A phenylalanine on one of the target's helices offers its ring to a cluster of binder side chains, with more aromatic and charged residues close by. The target is a carbohydrate kinase PfkB domain-containing protein from Chloroflexota, and the binder is a 93-residue helical miniprotein. All structures and binding effects here are computed rather than measured, so they may be mistaken.

Target sequence: MSTGELKSTTPFLRFAVAGSLTRDYLVLPDGRVAVDILGGNLLYTAAGIALWDEAIGLLARISEDYPQEWLHQIKARGMDIRGIQVDIEPLEQRNFIAYPMLDQVAYDNPLAHFSRVGKPFPKSLLGYQPKNPGSINLMSQDTALRFKDIPFDFFDVTAAHICAMDYPSQTRLPSYLRQGHVATISLQASDDYMGSIYWERIGTVLKGINAFICTEKQIRNLFLGRSSDLWEMAEALTAFGTEFVVILTNNRRYFLYDQITKRKYEIPAYTTEIIDPTGSLESFCGGFLAGLRSHHQPLLSAMQGSISASITQEGIGPFYCMDSLPRLVNARLESLKLSVIQV

Starting binder: MSEKDREKENELFREFLRFLLKRLAEIIELVERGESGEREARKKARKLIFFIKFFIPEIRNNDHKRFLREIIGKVSNGDVDEAYEEIEKELER

The predicted pose of the binder on its target:
Amino acid sequence: MSTGELKSTTPFLRFAVAGSLTRDYLVLPDGRVAVDILGGNLLYTAAGIALWDEAIGLLARISEDYPQEWLHQIKARGMDIRGIQVDIEPLEQRNFIAYPMLDQVAYDNPLAHFSRVGKPFPKSLLGYQPKNPGSINLMSQDTALRFKDIPFDFFDVTAAHICAMDYPSQTRLPSYLRQGHVATISLQASDDYMGSIYWERIGTVLKGINAFICTEKQIRNLFLGRSSDLWEMAEALTAFGTEFVVILTNNRRYFLYDQITKRKYEIPAYTTEIIDPTGSLESFCGGFLAGLRSHHQPLLSAMQGSISASITQEGIGPFYCMDSLPRLVNARLESLKLSVIQV
Amino acid sequence: MSEKDREKENELFREFLRFLLKRLAEIIELVERGESGEREARKKARKLIFFIKFFIPEIRNNDHKRFLREIIGKVSNGDVDEAYEEIEKELER
Repeated sequence: MSTGELKSTTPFLRFAVAGSLTRDYLVLPDGRVAVDILGGNLLYTAAGIALWDEAIGLLARISEDYPQEWLHQIKARGMDIRGIQVDIEPLEQRNFIAYPMLDQVAYDNPLAHFSRVGKPFPKSLLGYQPKNPGSINLMSQDTALRFKDIPFDFFDVTAAHICAMDYPSQTRLPSYLRQGHVATISLQASDDYMGSIYWERIGTVLKGINAFICTEKQIRNLFLGRSSDLWEMAEALTAFGTEFVVILTNNRRYFLYDQITKRKYEIPAYTTEIIDPTGSLESFCGGFLAGLRSHHQPLLSAMQGSISASITQEGIGPFYCMDSLPRLVNARLESLKLSVIQV
Repeated sequence: MSEKDREKENELFREFLRFLLKRLAEIIELVERGESGEREARKKARKLIFFIKFFIPEIRNNDHKRFLREIIGKVSNGDVDEAYEEIEKELER
């Protein structure tokens, strides 16, 4: 038997991240625009991990026309792109986001928003149809990631994150990954099912999930008519078996409920200047998962998430935070340790 | 199913077999430890069986499906060395 041949140089991966790749069109709070730039919640999450750790495998579906040069850039950043699958059918990968004010987001009317800030409407955004948030298409996900779409050595990761994405992928991927070595799965809530009419489906989403990350708006929509207390809502979600619930509140604090210890923490967003809010919660998810994998301390992990998010907001695009100086990261972590509130 | 599609599926199948060898080698090493490795070896064997069951619907070739079901049977019976050898033979074809 040639056991030495089985010890070949298979890539060692620590993390798998599943999500979306996009072509981003951003109208920022200060009136700047970004036109047709590399984006997607997959990359913001992966960059949030990369601030703290390495060896990240990416899972996504793309259209044939997604820029090959951008895939080369992702790979050049040290990410494993073998799980990025080219779909035969066209996918709309353009993504429009506008911030009329720092605390307001808009996903529609791109012509009006470019006009509002005095910038020309990009020709490449012609024909863009805004997605209809809060509408769920549970039965039409023929393009959902399948078991065979996962490269076999991705099943060696011990930590995985599932970005906000289609319901079939979010509900199927945990069971696939549990067939491997995964110990920790985190999932960011999708707007598609965070409403009270989908209450009966939340248990399916949370099955096999260690950490669930959502916004205050999302969880209030889910619990409409059932609860108005965010801590009560977080605790209720842990009844489905998740160990940690994180809520990004409307005043930019992270509520962390730890079901294991029954403890409640408030972690502030460490932000002095916000240039671009895009991807900040995704980057938080990355830093949080990196901490959970490394040391399993949920409070410290949430502080790492807050730092990933804060740095991401200070620039444009998913890779901005990866260029941060280690001294900045350490200084922010020490500052956050002084600001955490146990409730 | 086109000839290109059959070639792609055959390569996927062979890649899966190489992965199974890696997992079986881990189980065999645990079995070779005797009593101290037995519980962990059984746990890994059960997971491997489910992993193969998850893969079978992704392929269409009935001979490949039959082969994998035979491997499930061998692993279920504790015949992990035999399963390993059969996969090696299949890869040499």

That phenylalanine is the target's Phe152, and the binder meets it with Leu12, Glu15, Phe16 and Phe19 from its first helix and Phe55 from its second. Each round mutates the best design so far, called the reference.

Does Pro57Glu leave the binder holding the target better or worse? Far better, the prediction says. Neither residue at this position in the second helix makes steady contact with the target. Proline disrupts helical hydrogen bonding, so replacing it may let its neighbors settle. The binder's Phe55 now reaches the target's Phe147, Glu58 hydrogen-bonds to that residue's backbone, and Phe51 touches Gly180, although Lys47 loses its bond to Gly180. This design becomes the reference.

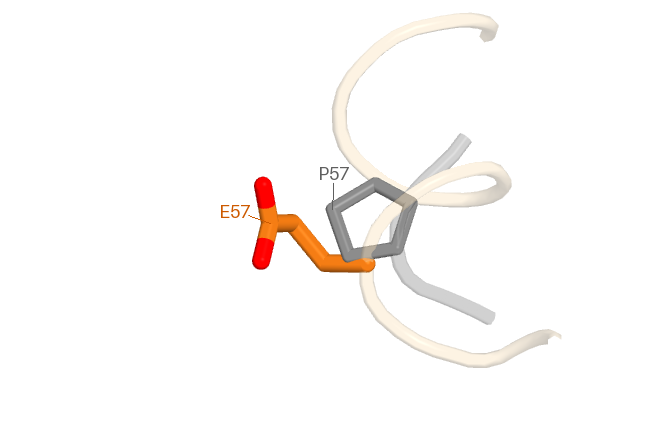
Pro57Glu, with the old side chain gray and the new one orange; target residues, blue in these close-ups, are too distant to appear. In every panel, a dashed line is a polar contact in that particular model; some don't hold up in repeat predictions, and the text doesn't count them.

Is Lys47Trp worth synthesizing, going by predicted affinity? No, it is predicted to bind far worse. In the second helix, Lys47 lies against the target's Gln179 and hydrogen-bonds to the backbone of Arg178. With tryptophan, no reliable binding arrangement emerges, perhaps because a bulky ring fits poorly along this polar edge.

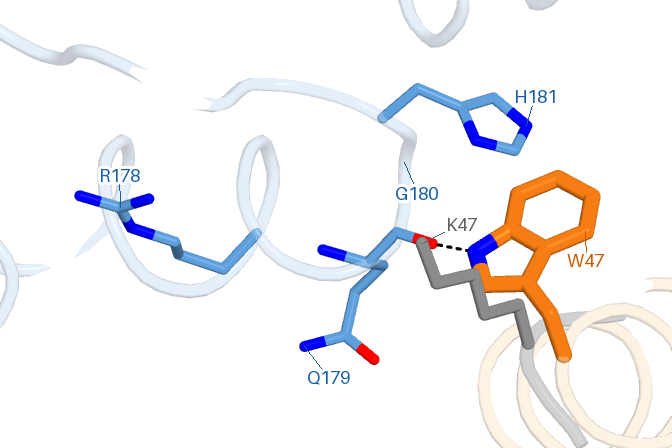
Lys47Trp beside the target's Arg178, Gln179, Gly180 and His181.

Does Arg23Val compromise binding? Yes, severely, according to the model. From the first helix, Arg23 forms a salt bridge with the target's Asp156 and hydrogen-bonds to His181 and the backbone of Phe155. Valine has neither the reach nor the charge for this, which plausibly explains why the variant cannot be placed with confidence.

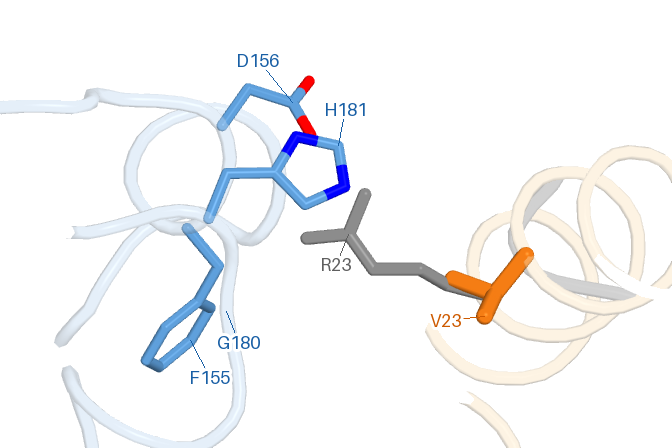
Arg23Val laid onto the earlier design's pose, near the target's Phe155, Asp156 and His181.

What happens when the binder carries Leu20Met, Phe51Met and Phe54Asn? Predicted binding improves. Position 20 has no steady target contact before or after. In the second helix, Met51 keeps the old ring's contacts with the target's Phe147, Phe155 and Gln179 but drops Gly180. Asn54 stays against Phe147 and Tyr176 while leaving Ser175 and Gln179. Slimmer side chains may fit more comfortably here, but no single mutation can take the credit. All three enter the reference.

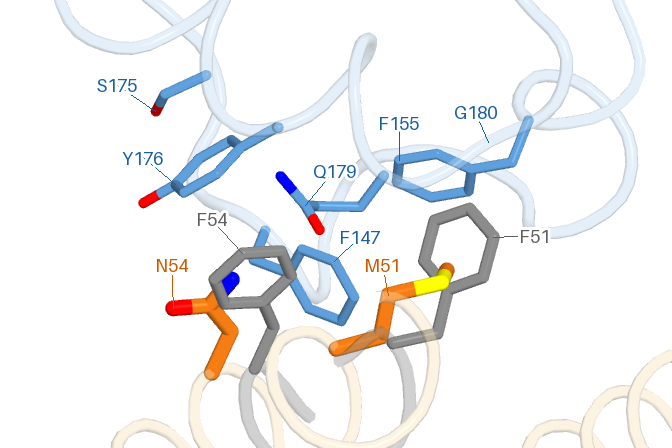
Phe51Met and Phe54Asn among the target's Phe147, Phe155, Tyr176 and Gln179.

Does a variant with Phe19Tyr, Lys47Arg and Glu58Gln gain or lose affinity? It is predicted to lose a great deal, and its position on the target becomes uncertain. In the reference, Phe19 rests on the target's Phe152 and Phe155, Lys47 touches Gln179, and Glu58 lies along Arg146 to Lys148, hydrogen-bonding to the backbone. Glutamine removes a negative charge beside two basic residues, a possible cause that this round cannot separate from the others.

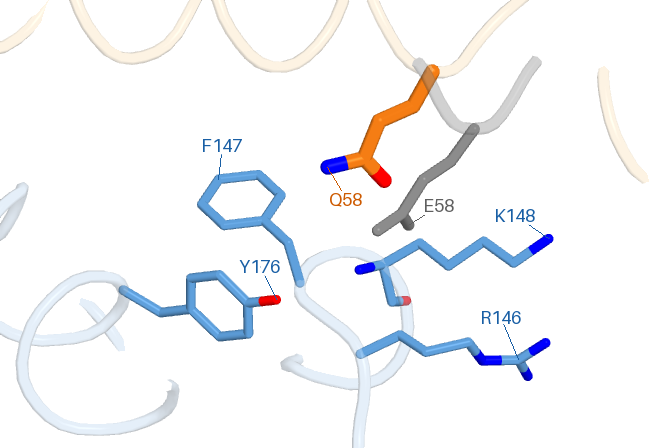
Glu58Gln near the target's Arg146, Phe147 and Lys148.

How would you describe the predicted impact of Phe19Tyr alone? Negligible, most likely. The ring still lies on the target's Phe152 and Phe155, and its new hydroxyl hydrogen-bonds to Asp156. Meanwhile, the binder's Arg23 gives up its links to Asp156 and Phe155 for a bond to the backbone of Gln179. The gains and losses may cancel, and the reference stays.

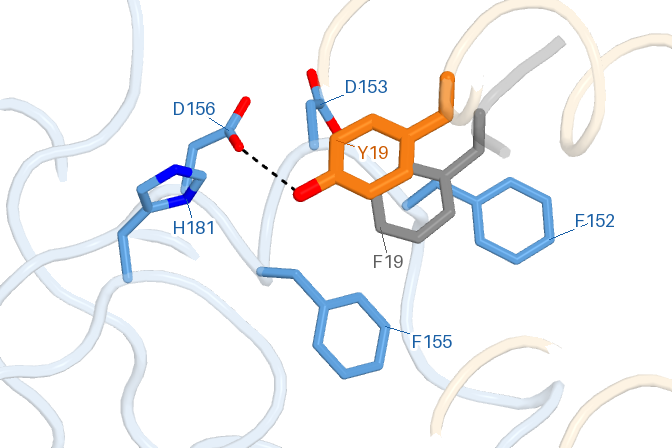
Phe19Tyr with the target's Phe152, Phe155 and Asp156.

Is binding better or worse with Met51Leu? Far worse, by prediction. Leucine touches the same target residues, Phe147, Phe155 and Gln179, so its own contacts do not explain the drop. Elsewhere, Arg23 gains a bond to the target's His181, but Leu12 leaves Lys148, and Glu58 loses Arg146 and its bond to Phe147. Leucine, shorter than methionine or phenylalanine, may seat the helix differently.

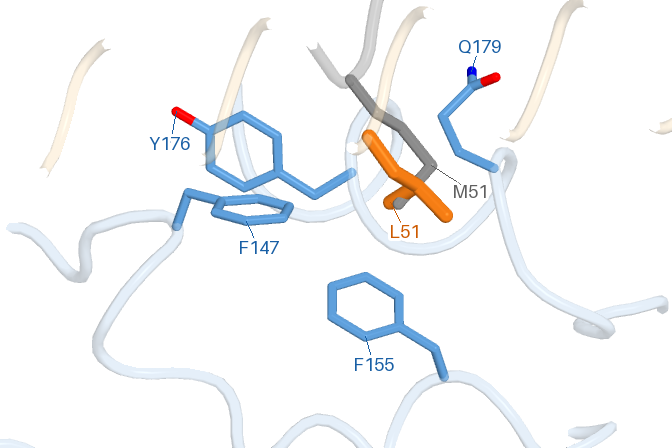
Met51Leu facing the target's Phe147, Phe155 and Gln179.

Would Arg23Thr be worth making, judging by its computed affinity? No, it is expected to bind far worse, and the model finds no convincing complex. Threonine can form hydrogen bonds, but it is short and neutral. Polarity alone apparently cannot replace arginine's reach to the target's Asp156, Phe155 and His181.

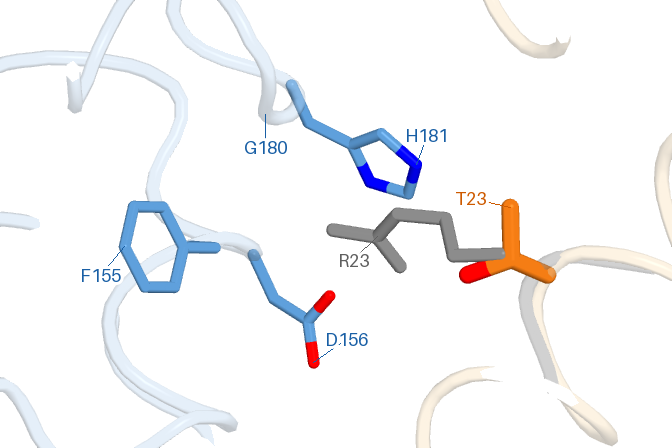
Arg23Thr laid onto the earlier design's pose, near the target's Phe155, Asp156 and His181.

Does Phe50Tyr compromise binding? No, it is predicted to match the reference. Either ring, projecting from the second helix, leans on the target's Gln179. The added hydroxyl finds no partner on the target, and the mutation is not kept.

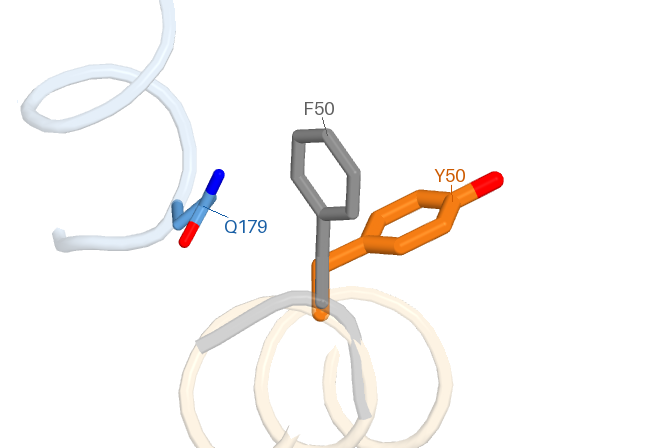
Phe50Tyr next to the target's Gln179.

What do Phe16Tyr, Phe50Lys and Tyr84Met together do to binding? It is predicted to deteriorate sharply. Tyr16 still meets the target's Phe152 and Lys50 still meets Gln179, while position 84, in the fourth helix, loses a faint contact with Met1. The binder's Asn54 also leaves Tyr176, and Glu58 leaves Arg146. A hydroxyl in the greasy cluster or a new charge at 50 could be responsible, but neither is tested alone.

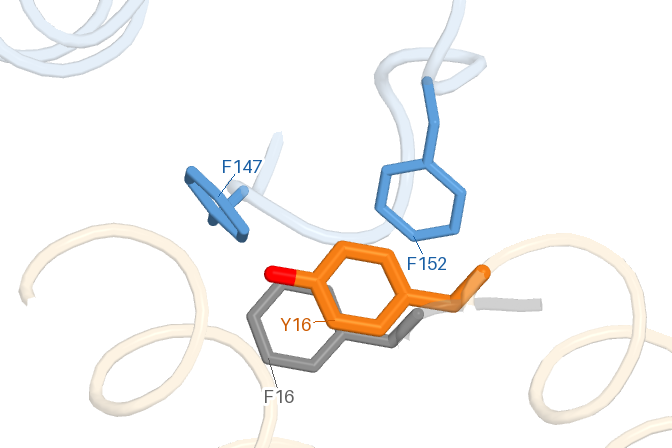
Phe16Tyr beside the target's Phe147 and Phe152.

Does Lys22Asn gain or lose affinity? It loses affinity in the model. Lys22, in the first helix, joins Arg23 in pairing with the target's Asp156. The shorter, neutral asparagine makes no steady target contact, so the missing salt bridge is the likely cost.

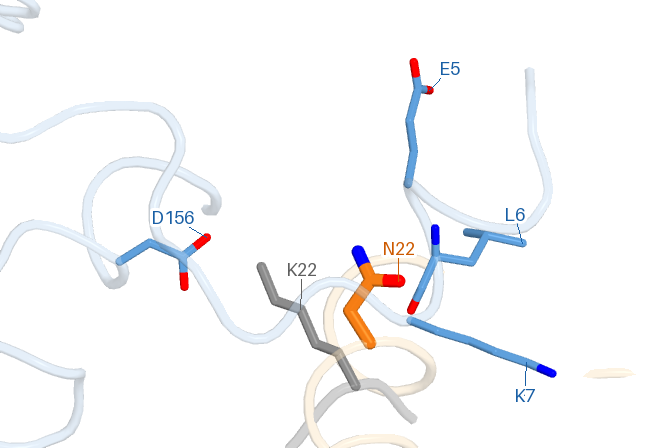
Lys22Asn with the target's Leu6, Lys7 and Asp156.

What is the combined impact of Phe16Tyr, Arg23Asp and Lys47Leu? Strongly negative in the prediction, with no dependable complex to inspect. These positions previously met the target around Phe152, Asp156 and Gln179, respectively. Aspartate at 23 would put like charges together at Asp156, which fits the earlier losses there, though the other mutations may contribute.

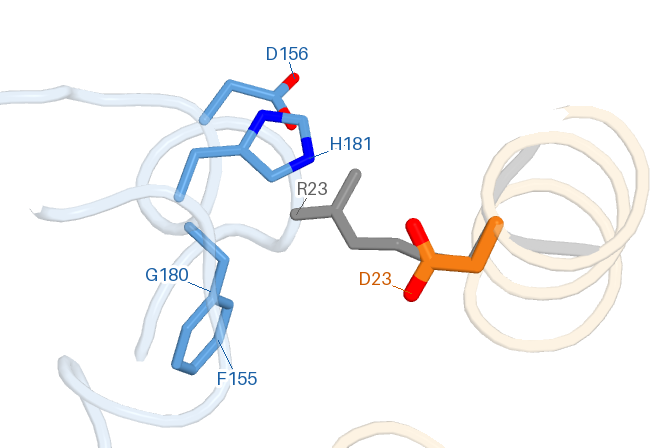
Arg23Asp laid onto the earlier design's pose, near the target's Phe155, Asp156 and His181.

Do Lys47Arg and Phe50Tyr leave binding better or worse? Neither; predicted binding looks about equal, so the reference stands. Both positions stay on the target's Gln179, and Arg47 adds a hydrogen bond to the backbone of Gly180 without evident benefit. Since Arg47 and Tyr19 have now each been tolerated, suspicion for the fifth round falls on Glu58Gln, or on the combination.

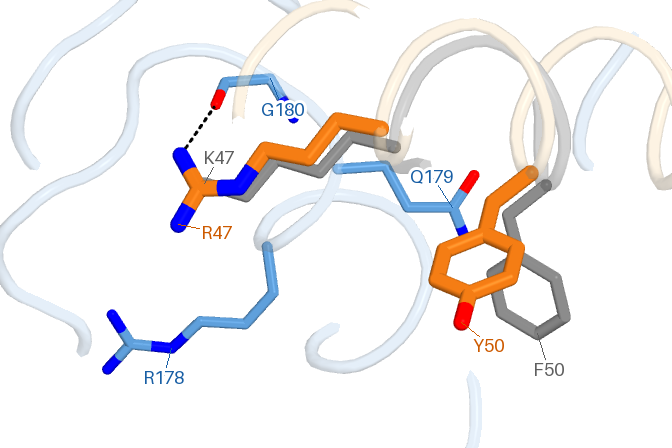
Lys47Arg and Phe50Tyr along the target's Arg178, Gln179 and Gly180.

Do the predictions make Lys22Ser worth synthesizing? No, it is expected to bind more weakly. Like asparagine, serine loses the salt bridge to the target's Asp156 and puts nothing in its place, again suggesting that length and positive charge matter here.

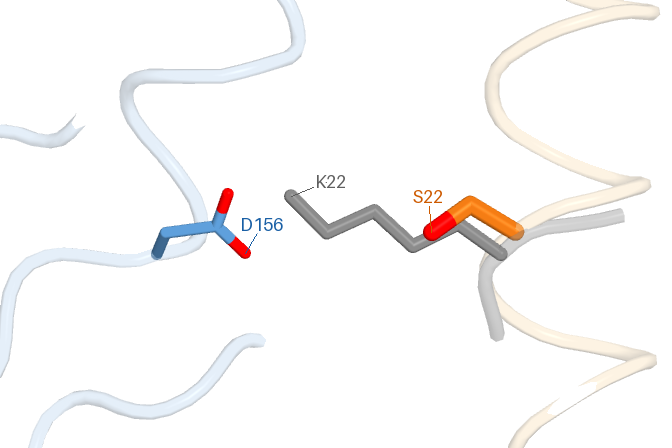
Lys22Ser and the target's Asp156.

Do Phe50Met and Glu58Asp compromise binding? No, they are a predicted improvement. Met50 keeps the contact with the target's Gln179. Asp58 no longer lies against Arg146 and Phe147, but it retains its charge, its contact with Lys148 and its hydrogen bonds to the backbone of Phe147 and Lys148. The shorter acid may fit more neatly, although the gain could also come from methionine. Both are kept.

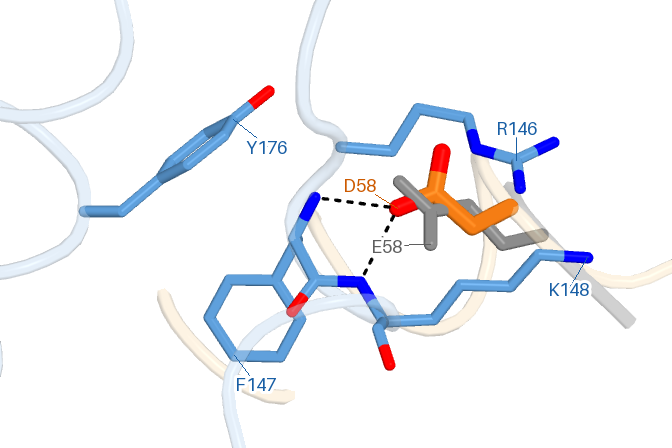
Glu58Asp beside the target's Arg146, Phe147 and Lys148.

That design is the best overall, with a confidently modelled interface and far better predicted binding than the start. It carries Leu20Met, Phe50Met, Phe51Met, Phe54Asn, Pro57Glu and Glu58Asp.

Final binder: MSEKDREKENELFREFLRFMLKRLAEIIELVERGESGEREARKKARKLIMMIKNFIEDIRNNDHKRFLREIIGKVSNGDVDEAYEEIEKELER

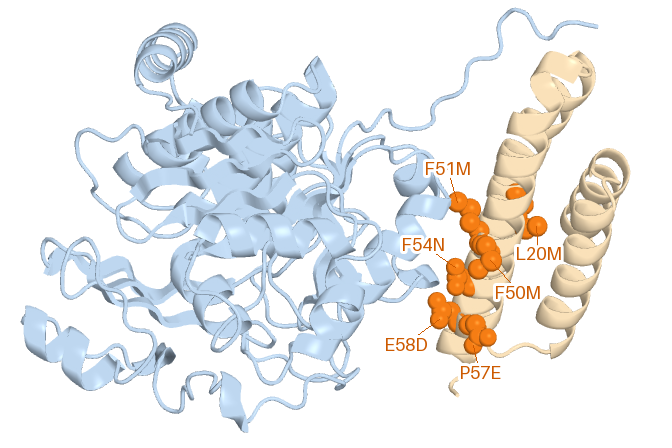
The final complex, with the target pale blue, the binder pale orange and side chains that differ from the start as orange spheres.

For this target, the predictions favor a nonpolar center with charged edges. Binder residues Leu12, Phe16, Phe19 and Phe55 cover the target's Phe152, with tyrosine acceptable at 19. Met51 spans Phe147 and Phe155, Asn54 and Met50 sit by Gln179, and lysine or arginine serves at 47. Long, positive side chains, Lys22 and especially Arg23, suit the target's Asp156, while an acid at 58 suits the backbone near Lys148. The same predictions argue against short or acidic replacements for that basic pair, tryptophan at 47, leucine at 51 and proline at 57, even though that position makes no steady contact with the target.